Designing a minibinder against a tick peptidase

The target is a peptidase M13 C-terminal domain-containing protein from Rhipicephalinae.

Target sequence: MWSSELRKLRVCLQRAYSNITVSEGQSVDGLRCLRTSIMDHVVLRAVHKAFKTAVVTYSPQKERGYQMRDVSLHFPEVPNVSSEQLFFLMYAQSFCEPHEDVADVLQRASWAPIKFRLNRQLADFGSFSDAFRCAPGTPMHPKQRCTA

Starting binder: SISSGEFNILVILKVLEKSLDSGDVSPLSAALLLLLAQWAMKFYDDDDDDDDDIDEIFELIVELILKFANDDDDDDPKEIKKIIQKLKKKFKKK

Here is the predicted structure of the unmutated complex.
Amino acid sequence: MWSSELRKLRVCLQRAYSNITVSEGQSVDGLRCLRTSIMDHVVLRAVHKAFKTAVVTYSPQKERGYQMRDVSLHFPEVPNVSSEQLFFLMYAQSFCEPHEDVADVLQRASWAPIKFRLNRQLADFGSFSDAFRCAPGTPMHPKQRCTA
Amino acid sequence: SISSGEFNILVILKVLEKSLDSGDVSPLSAALLLLLAQWAMKFYDDDDDDDDDIDEIFELIVELILKFANDDDDDDPKEIKKIIQKLKKKFKKK
């Protein structure tokens, strides 16, 4: 039996995905993609937390007995991208599927098409909108988020 | 892939329980949580045949991952250990 927090998350995600219409007569089945959508939600948060722990642990300053702190590492190839932004860019890239058949996904898959699946996860995660400074009320900082 | 599912799951749960002594989500713990997530998605399809035990195992895995991911003080090790023990009991009977 779902906890009250996870039950609220389930209802929110099912409704959010069910409101997606790809084209006339082609809509996302929010119930069919529900288990994947819930798992996406919790996995993103777990992986993000592990990333933040690794960033603190891998700080070059720590090797010499420096104080532990959240250091925003920048890579020389992308000097204007924070470690948080890089995490989300790499996370999003892991979802790229150059040969996705959207019609087949809508008909048979237990997940939503990649664009909607990725955008839902990120829109519900405050760390994403913080990292990219998404304005409140925009698609990636919606007024109503699905949270547990 | 997870080919000896129930044995691998019990080992994963034991390692996760030990990691609670540190209180942090390490990269190893995150990898183990991802293996649990993959297992739950692979073996618990959304068919109409809803076994109450199978649904409960999926819900416990989701709750476990969420509590490991949270930074809240209220997600203390005792709650996580309770979830792990419930999962161990479910897999010992299956």

Every structure and binding effect described here is computed, not measured.

Round 1. The binder's Ile54 (helix 3) and Pro77 (helix 4) make no lasting target contact. With glutamate in place of Ile54 and valine in place of Pro77, would the complex be more or less stable?

Prediction: More stable. Neither new residue engages the target, so contacts do not explain the gain. This variant becomes the template, the design on which further replacements are made.

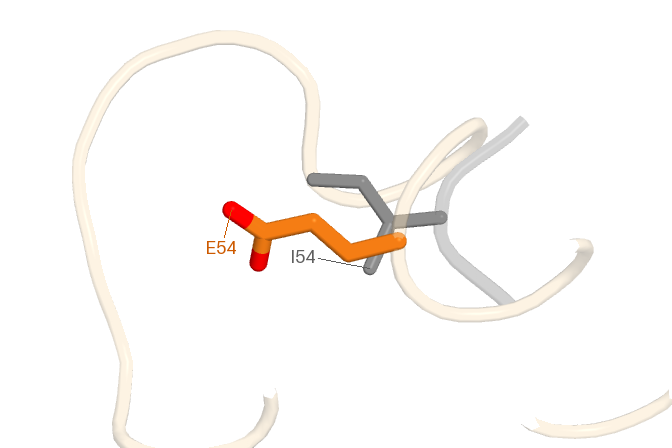
Glutamate in place of Ile54, with no target residue nearby; close-ups show old side chains gray, new ones orange and target residues blue. Here and below, any dashes link polar atoms that lie close in one sampled model; the discussion ignores those that don't recur across predictions.

Round 2. In binder helix 3, Lys67 grazes the target's Glu5, and Ala69 rests on its Arg45 and Ala46. Are arginine in place of Lys67 and isoleucine in place of Ala69 likely to strengthen binding?

Prediction: No, they probably weaken it. Ile69 adds a backbone hydrogen bond to the target's Lys49, but Arg67 holds nothing, and the binder's Val62 and Glu63 lose packing. The helix may sit less snugly. The template stays.

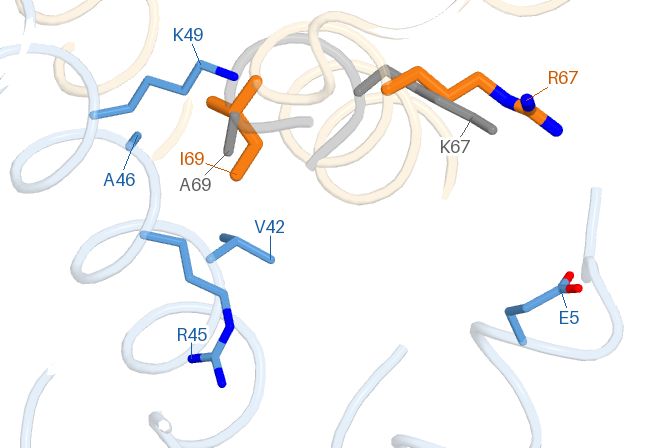
Arg67 and Ile69, with the target's Glu5, Arg45, Ala46 and Lys49.

Round 3. The binder's Met41 (helix 2) and Phe58 (helix 3) both lie against the target's Arg35 and Met39, and Phe58 also meets its Trp2 and Ile38. Which way does predicted binding move with glutamine in place of Met41 and aspartate in place of Phe58?

Prediction: Sharply downward. The binder shifts and Gln41 loses contact. Asp58 forms a salt bridge with the target's Arg35, apparently a poor trade for nonpolar packing. Neither replacement is kept.

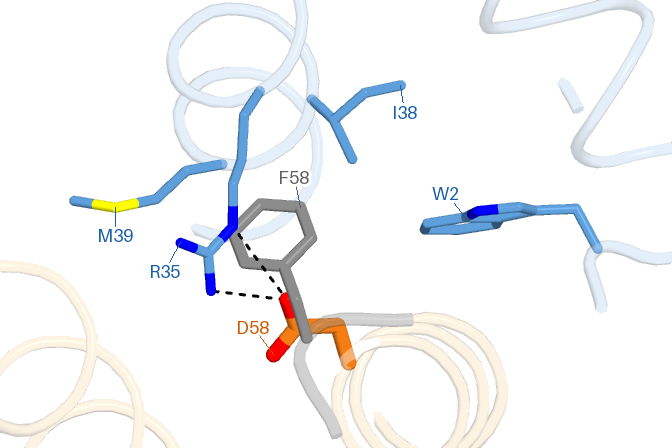
Aspartate in place of Phe58, with the target's Trp2, Arg35, Ile38 and Met39.

Round 4. The binder's Ala40 (helix 2) brushes the target's Met39, and Glu63 (helix 3) meets its Leu6; the binder's loop residues Asp48 and Asp50 lack steady contacts. With methionine in place of Ala40, glutamate in place of Asp48, and leucine in place of both Asp50 and Glu63, is the variant affinity-enhancing, affinity-reducing or neutral?

Prediction: Affinity-enhancing. The binder settles differently. Met40 covers the target's Met39 and Val42, and Leu63 its Trp2, Glu5 and Leu6. Glu48 makes a backbone hydrogen bond with the target's Arg35, against which Leu50 packs. Burying more nonpolar surface probably helps, though no single replacement can be credited. This becomes the template.

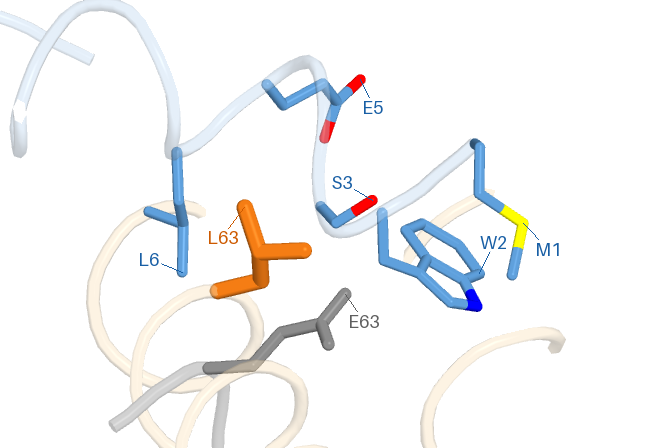
Leucine in place of Glu63, with the target's Trp2, Glu5 and Leu6.

Round 5. The binder's Ala30 (helix 2) touches the target's Ala50 and Thr53, and its loop residue Asp71 pairs with the target's Lys49. Would asparagine in place of Ala30 and alanine in place of Asp71 make the complex more or less stable?

Prediction: About equally stable. The salt bridge goes, while Asn30 hydrogen-bonds to the target's Thr53. These changes may cancel, or both may matter little. The template stays.

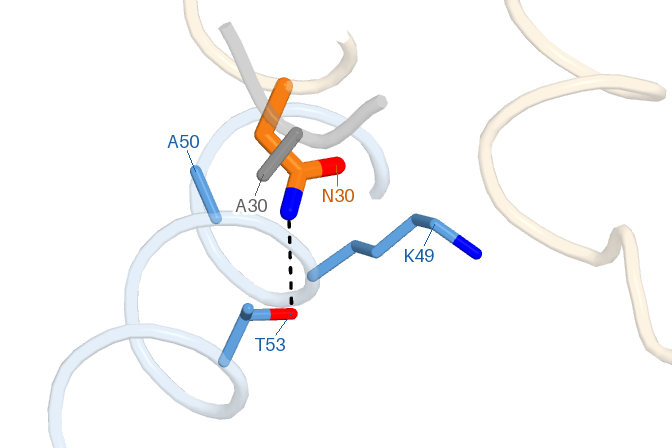
Asparagine in place of Ala30, with the target's Lys49, Ala50 and Thr53.

Round 6. The binder's loop residue Val25 has no steady partner, while Ile65 (helix 3) sits on the target's Val42. Are asparagine in place of Val25 and phenylalanine in place of Ile65 likely to strengthen binding?

Prediction: No, they probably weaken it. Phe65 spreads over the target's Met39, Val42, Val43 and Ala46, and Asn25 grazes its Thr53. However, the binder moves and its Ala30 and Leu33 lose contacts, so the ring may crowd out helix 2. Both are dropped.

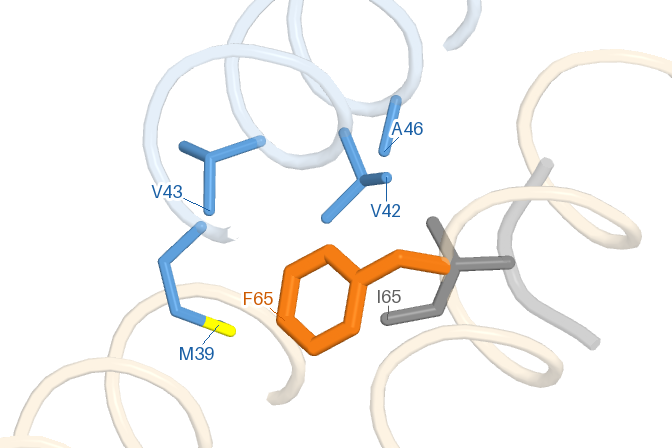
Phenylalanine in place of Ile65, with the target's Met39, Val42, Val43 and Ala46.

Round 7. The binder's Leu34 covers the target's Val47 and Ala50, while Met40, Phe58 and Leu66 cover the patch around the target's Met39 and Val42. Which way does predicted binding move with asparagine in place of Leu34, aspartate in place of Met40, leucine in place of Phe58 and valine in place of Leu66?

Prediction: Sharply downward. No reliable bound arrangement emerges. Making four nonpolar contacts polar or smaller plausibly undermines both interface helices. The template stays.

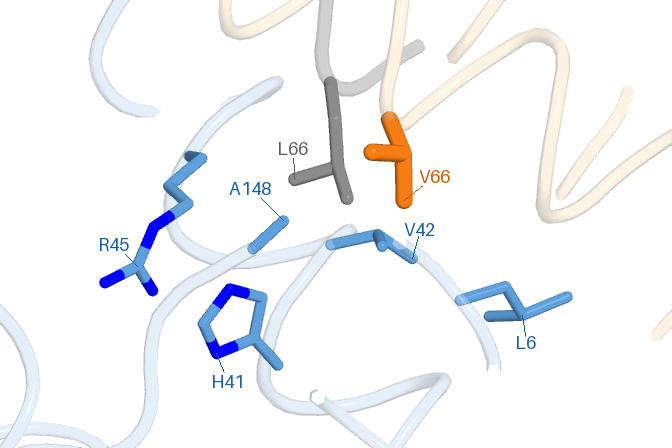
Valine in place of Leu66, with the target's Leu6, Val42 and Ala148.

Round 8. The binder's Val15 (helix 1) has no lasting target contact, and Met41 leans on the target's Val43. With alanine in place of Val15 and leucine in place of Met41, is the variant affinity-enhancing, affinity-reducing or neutral?

Prediction: Affinity-reducing. Leu41 lies instead against the target's Arg35, Thr36 and Met39, and the repositioned binder loses contacts at Ala30 and Leu33. Flexible methionine may fit better, though Ala15 could act through the fold. Neither is kept.

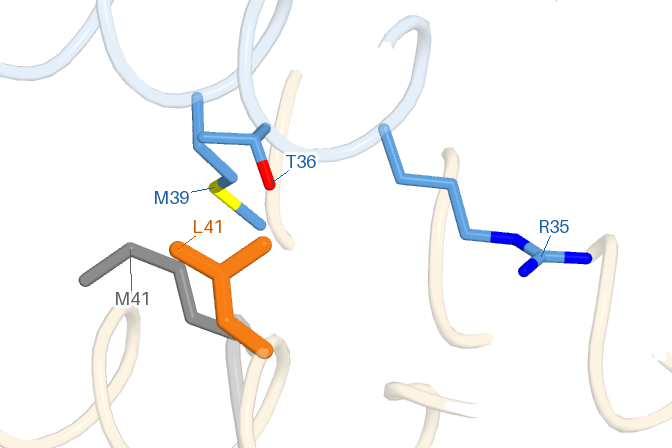
Leucine in place of Met41, with the target's Arg35, Thr36 and Met39.

Round 9. The binder's Phe58 covers the target's Arg35, Ile38 and Met39. Binder residues Leu60 and Ile83 meet the target's Trp2, and Ala69 its Arg45. Would leucine in place of Phe58, methionine in place of Leu60, and threonine in place of both Ala69 and Ile83 make the complex more or less stable?

Prediction: Much less stable. Both threonines keep their partners, but Leu58 and Met60 lose theirs. The missing aromatic ring is a likely cause, although it is not tested alone. The template stays.

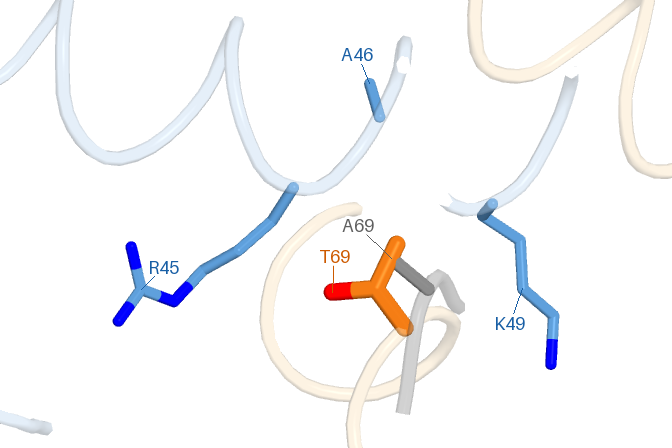
Threonine in place of Ala69, with the target's Arg45, Ala46 and Lys49.

Round 10. In the binder's acidic loop, Glu48 makes a backbone hydrogen bond with the target's Arg35, and Leu50 rests against that arginine. Are glutamine in place of Glu48 and isoleucine in place of Leu50 likely to strengthen binding?

Prediction: No, they probably weaken it greatly. Ile50 still touches the target's Arg35, but Gln48 and the binder's Tyr44 lose their bonds to it. Lost negative charge or altered branching may reshape the loop. Both are dropped.

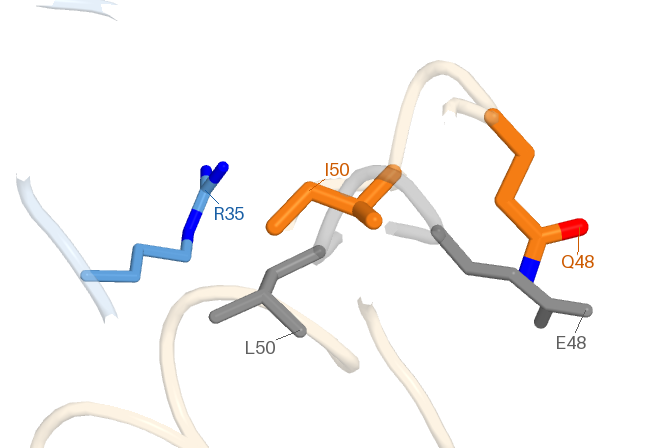
Gln48 and Ile50, with the target's Arg35.

Round 11. The binder's Tyr44 (helix 2), Glu48 and Phe58 surround the target's Arg35, and Leu63 covers its Trp2, Glu5 and Leu6. Which way does predicted binding move with serine in place of both Tyr44 and Phe58, isoleucine in place of Glu48 and proline in place of Leu63?

Prediction: Sharply downward. The binder finds no convincing placement. Serine cannot fill an aromatic ring's space, and proline probably disrupts helix 3. The template stays.

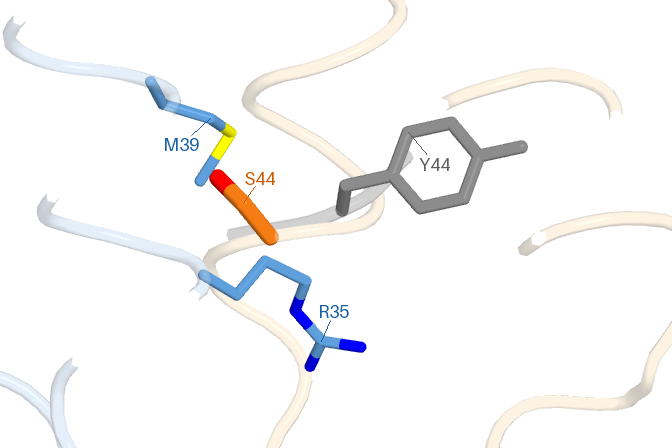
Serine in place of Tyr44, overlaid on the template's pose, with the target's Arg35 and Met39.

Round 12. The binder's Ser1 has no steady partner, and Pro27, early in helix 2, touches the target's Thr57. With glycine in place of Ser1 and valine in place of Pro27, is the variant affinity-enhancing, affinity-reducing or neutral?

Prediction: Strongly affinity-reducing. Val27 loses that contact, and the binder's Tyr44 leaves the target's Met39. This hardly explains so large a drop; proline may also help shape the start of the helix. Neither is kept.

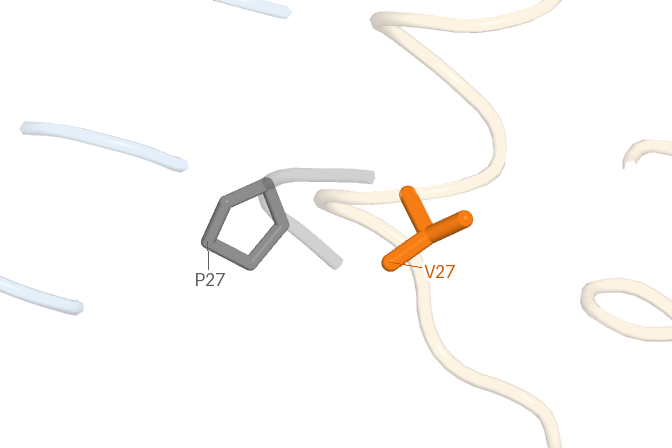
Valine in place of Pro27, with no target residue close enough to draw.

Round 13. The binder's Tyr44 packs against the target's Met39. It and the loop residue Asp46 make backbone hydrogen bonds with the target's Arg35, with which Asp46 also forms a salt bridge. Would phenylalanine in place of Tyr44 and glycine in place of Asp46 make the complex more or less stable?

Prediction: More stable. The ring packing and both backbone bonds survive, while the salt bridge goes. No new contact explains the gain; glycine may ease the loop's turn, or phenylalanine may better suit a nonpolar neighbor. This becomes the template.

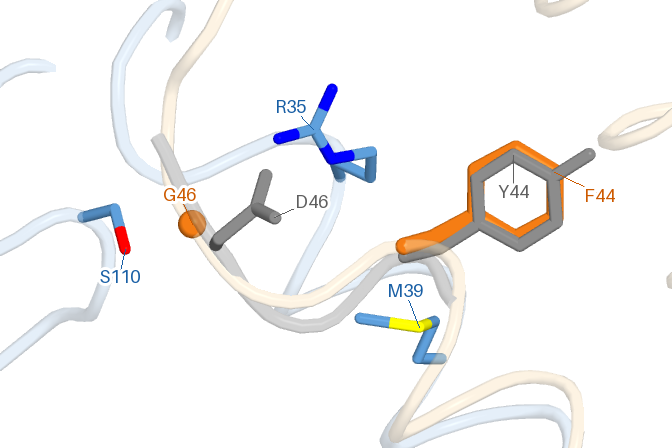
Phe44 and Gly46, with the target's Arg35, Met39 and Ser110.

Round 14. The binder's Leu33 (helix 2) meets the target's Ala46 and Lys49, and Ala69 meets its Arg45. Is valine in place of both Leu33 and Ala69 likely to strengthen binding?

Prediction: No, probably neutral. Val33 only grazes the target's Ala46, while Val69 reaches its Arg45, Ala46 and Lys49, perhaps filling the vacated space. The template stays.

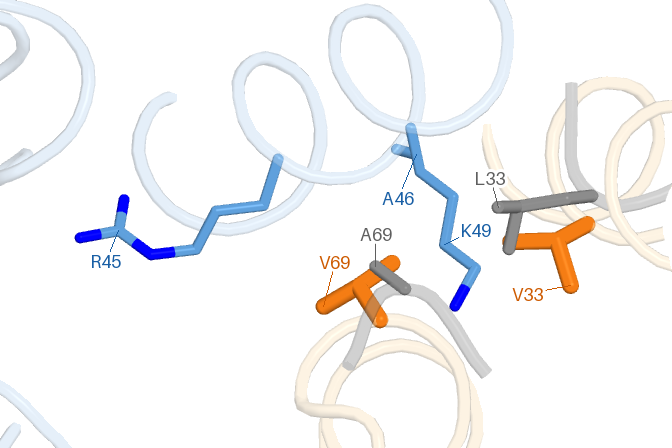
Val33 and Val69, with the target's Arg45, Ala46 and Lys49.

Round 15. The binder's Met41 and Leu66 rest on the target's Val43 and Val42, respectively. Binder Lys67 brushes the target's Glu5, and binder Lys82 (helix 4) has no steady partner. Which way does predicted binding move with histidine in place of Met41, glutamate in place of Leu66, asparagine in place of Lys67 and phenylalanine in place of Lys82?

Prediction: Sharply downward. No dependable complex forms in the model. Polar groups facing the target's valines would probably shed water without finding bonding partners. All four are dropped.

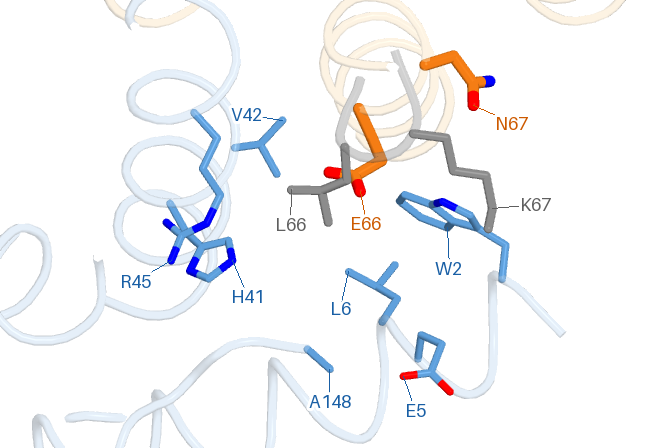
Glu66 and Asn67, with the target's Glu5, Leu6, Val42 and Arg45.

Round 16. The binder's Asp47 skims the target's Arg35 and Ser110, Leu60 meets its Trp2, Val62 its Leu6, Ile38 and Val42, and Asp71 its Lys49. With glycine in place of Asp47, alanine in place of Leu60, isoleucine in place of Val62 and asparagine in place of Asp71, is the variant affinity-enhancing, affinity-reducing or neutral?

Prediction: Neutral. Ile62 also reaches the target's Met39, while Ala60 loses contact and Asn71 gives up the salt bridge. Those two interactions seem dispensable, unless the extra packing compensates. The template stays.

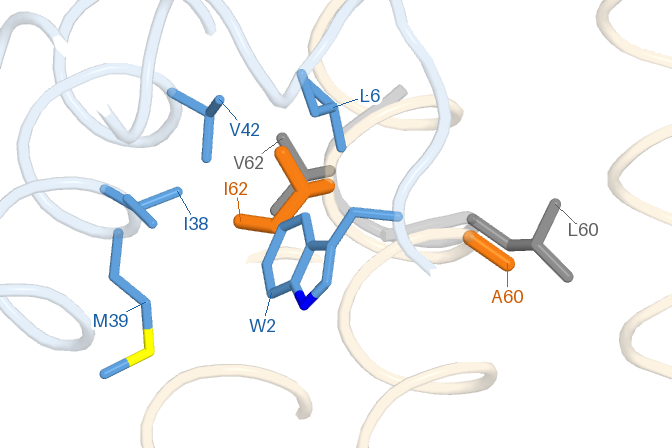
Ala60 and Ile62, with the target's Trp2, Leu6, Ile38, Met39 and Val42.

Round 17. The binder's Met40 covers the target's Met39 and Val42, and its loop residue Asp45 grazes the target's Arg35. Would phenylalanine in place of Met40 and glutamine in place of Asp45 make the complex more or less stable?

Prediction: Much less stable. Neither holds the target, and the binder shifts, losing contacts at Ala30 and Leu33. A rigid ring may not fit where methionine bends into place. Neither is kept.

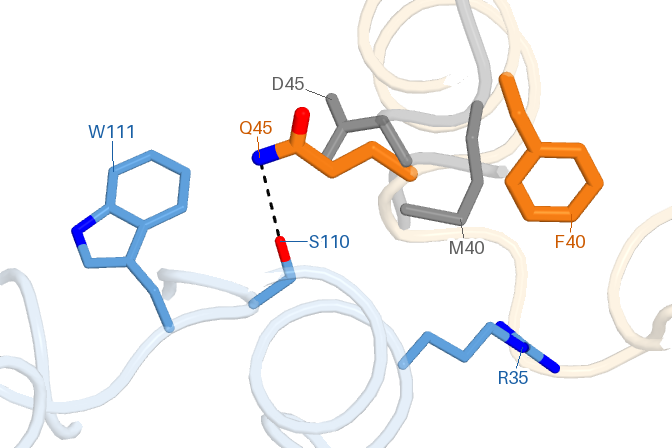
Phe40 and Gln45, with the target's Arg35, Ser110 and Trp111.

Round 18. The binder's Leu66 sits on the target's Val42, while Asp47, Lys67 and Phe68 touch the target only lightly. Are tyrosine in place of Asp47, tryptophan in place of Leu66, histidine in place of Lys67 and lysine in place of Phe68 likely to strengthen binding?

Prediction: No, they probably weaken it greatly. Trp66 reaches the target's Leu6, Val42 and Ala148, but the binder moves and helix 2 loses packing. Excess bulk is one possible cause. The template stays.

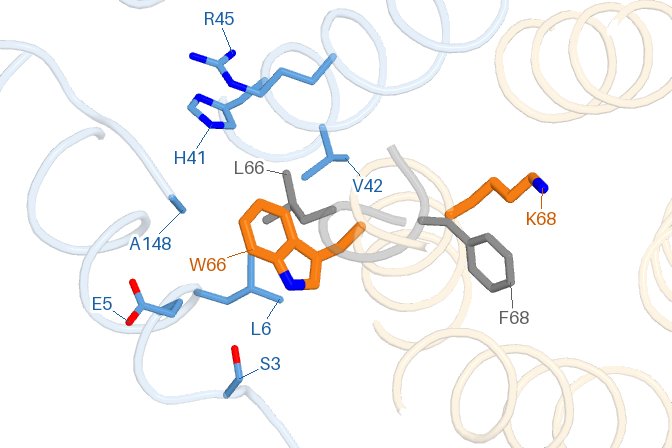
Trp66 and Lys68, with the target's Glu5, Leu6, Val42 and Ala148.

The best design is the template from round 13, which also carries the replacements from rounds 1 and 4. It is predicted to bind far better than the starting binder, with a confidently modelled interface.

Final binder: SISSGEFNILVILKVLEKSLDSGDVSPLSAALLLLLAQWMMKFFDGDEDLDDDEDEIFELIVLLILKFANDDDDDDVKEIKKIIQKLKKKFKKK

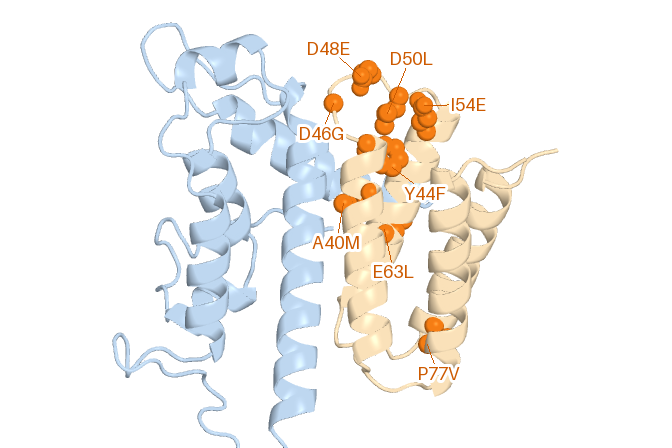
The final complex, with the target pale blue, the binder pale orange and side chains that differ from the start as orange spheres.

The predictions favor nonpolar side chains of moderate size over the target's Leu6, Ile38, Met39, Val42 and Val43: methionine at binder positions 40 and 41, valine or isoleucine at 62, leucine at 63 and 66, and isoleucine at 65. They favor phenylalanine at binder positions 44 and 58, beside the target's Met39 and Arg35, with Gly46, Glu48 and Leu50 holding that arginine through backbone bonds and packing. Along binder helix 2, they favor keeping Pro27 and the packing near the target's Ala50 and Thr53.

Salt bridges from binder positions 46 and 71 appear expendable. Since every round changes several residues, the warnings are inferences: avoid removing the ring at binder position 58, putting polar groups against the target's valines, or placing large rings at binder positions 40, 65 and 66, where they accompany a shifted binder and weaker predicted binding.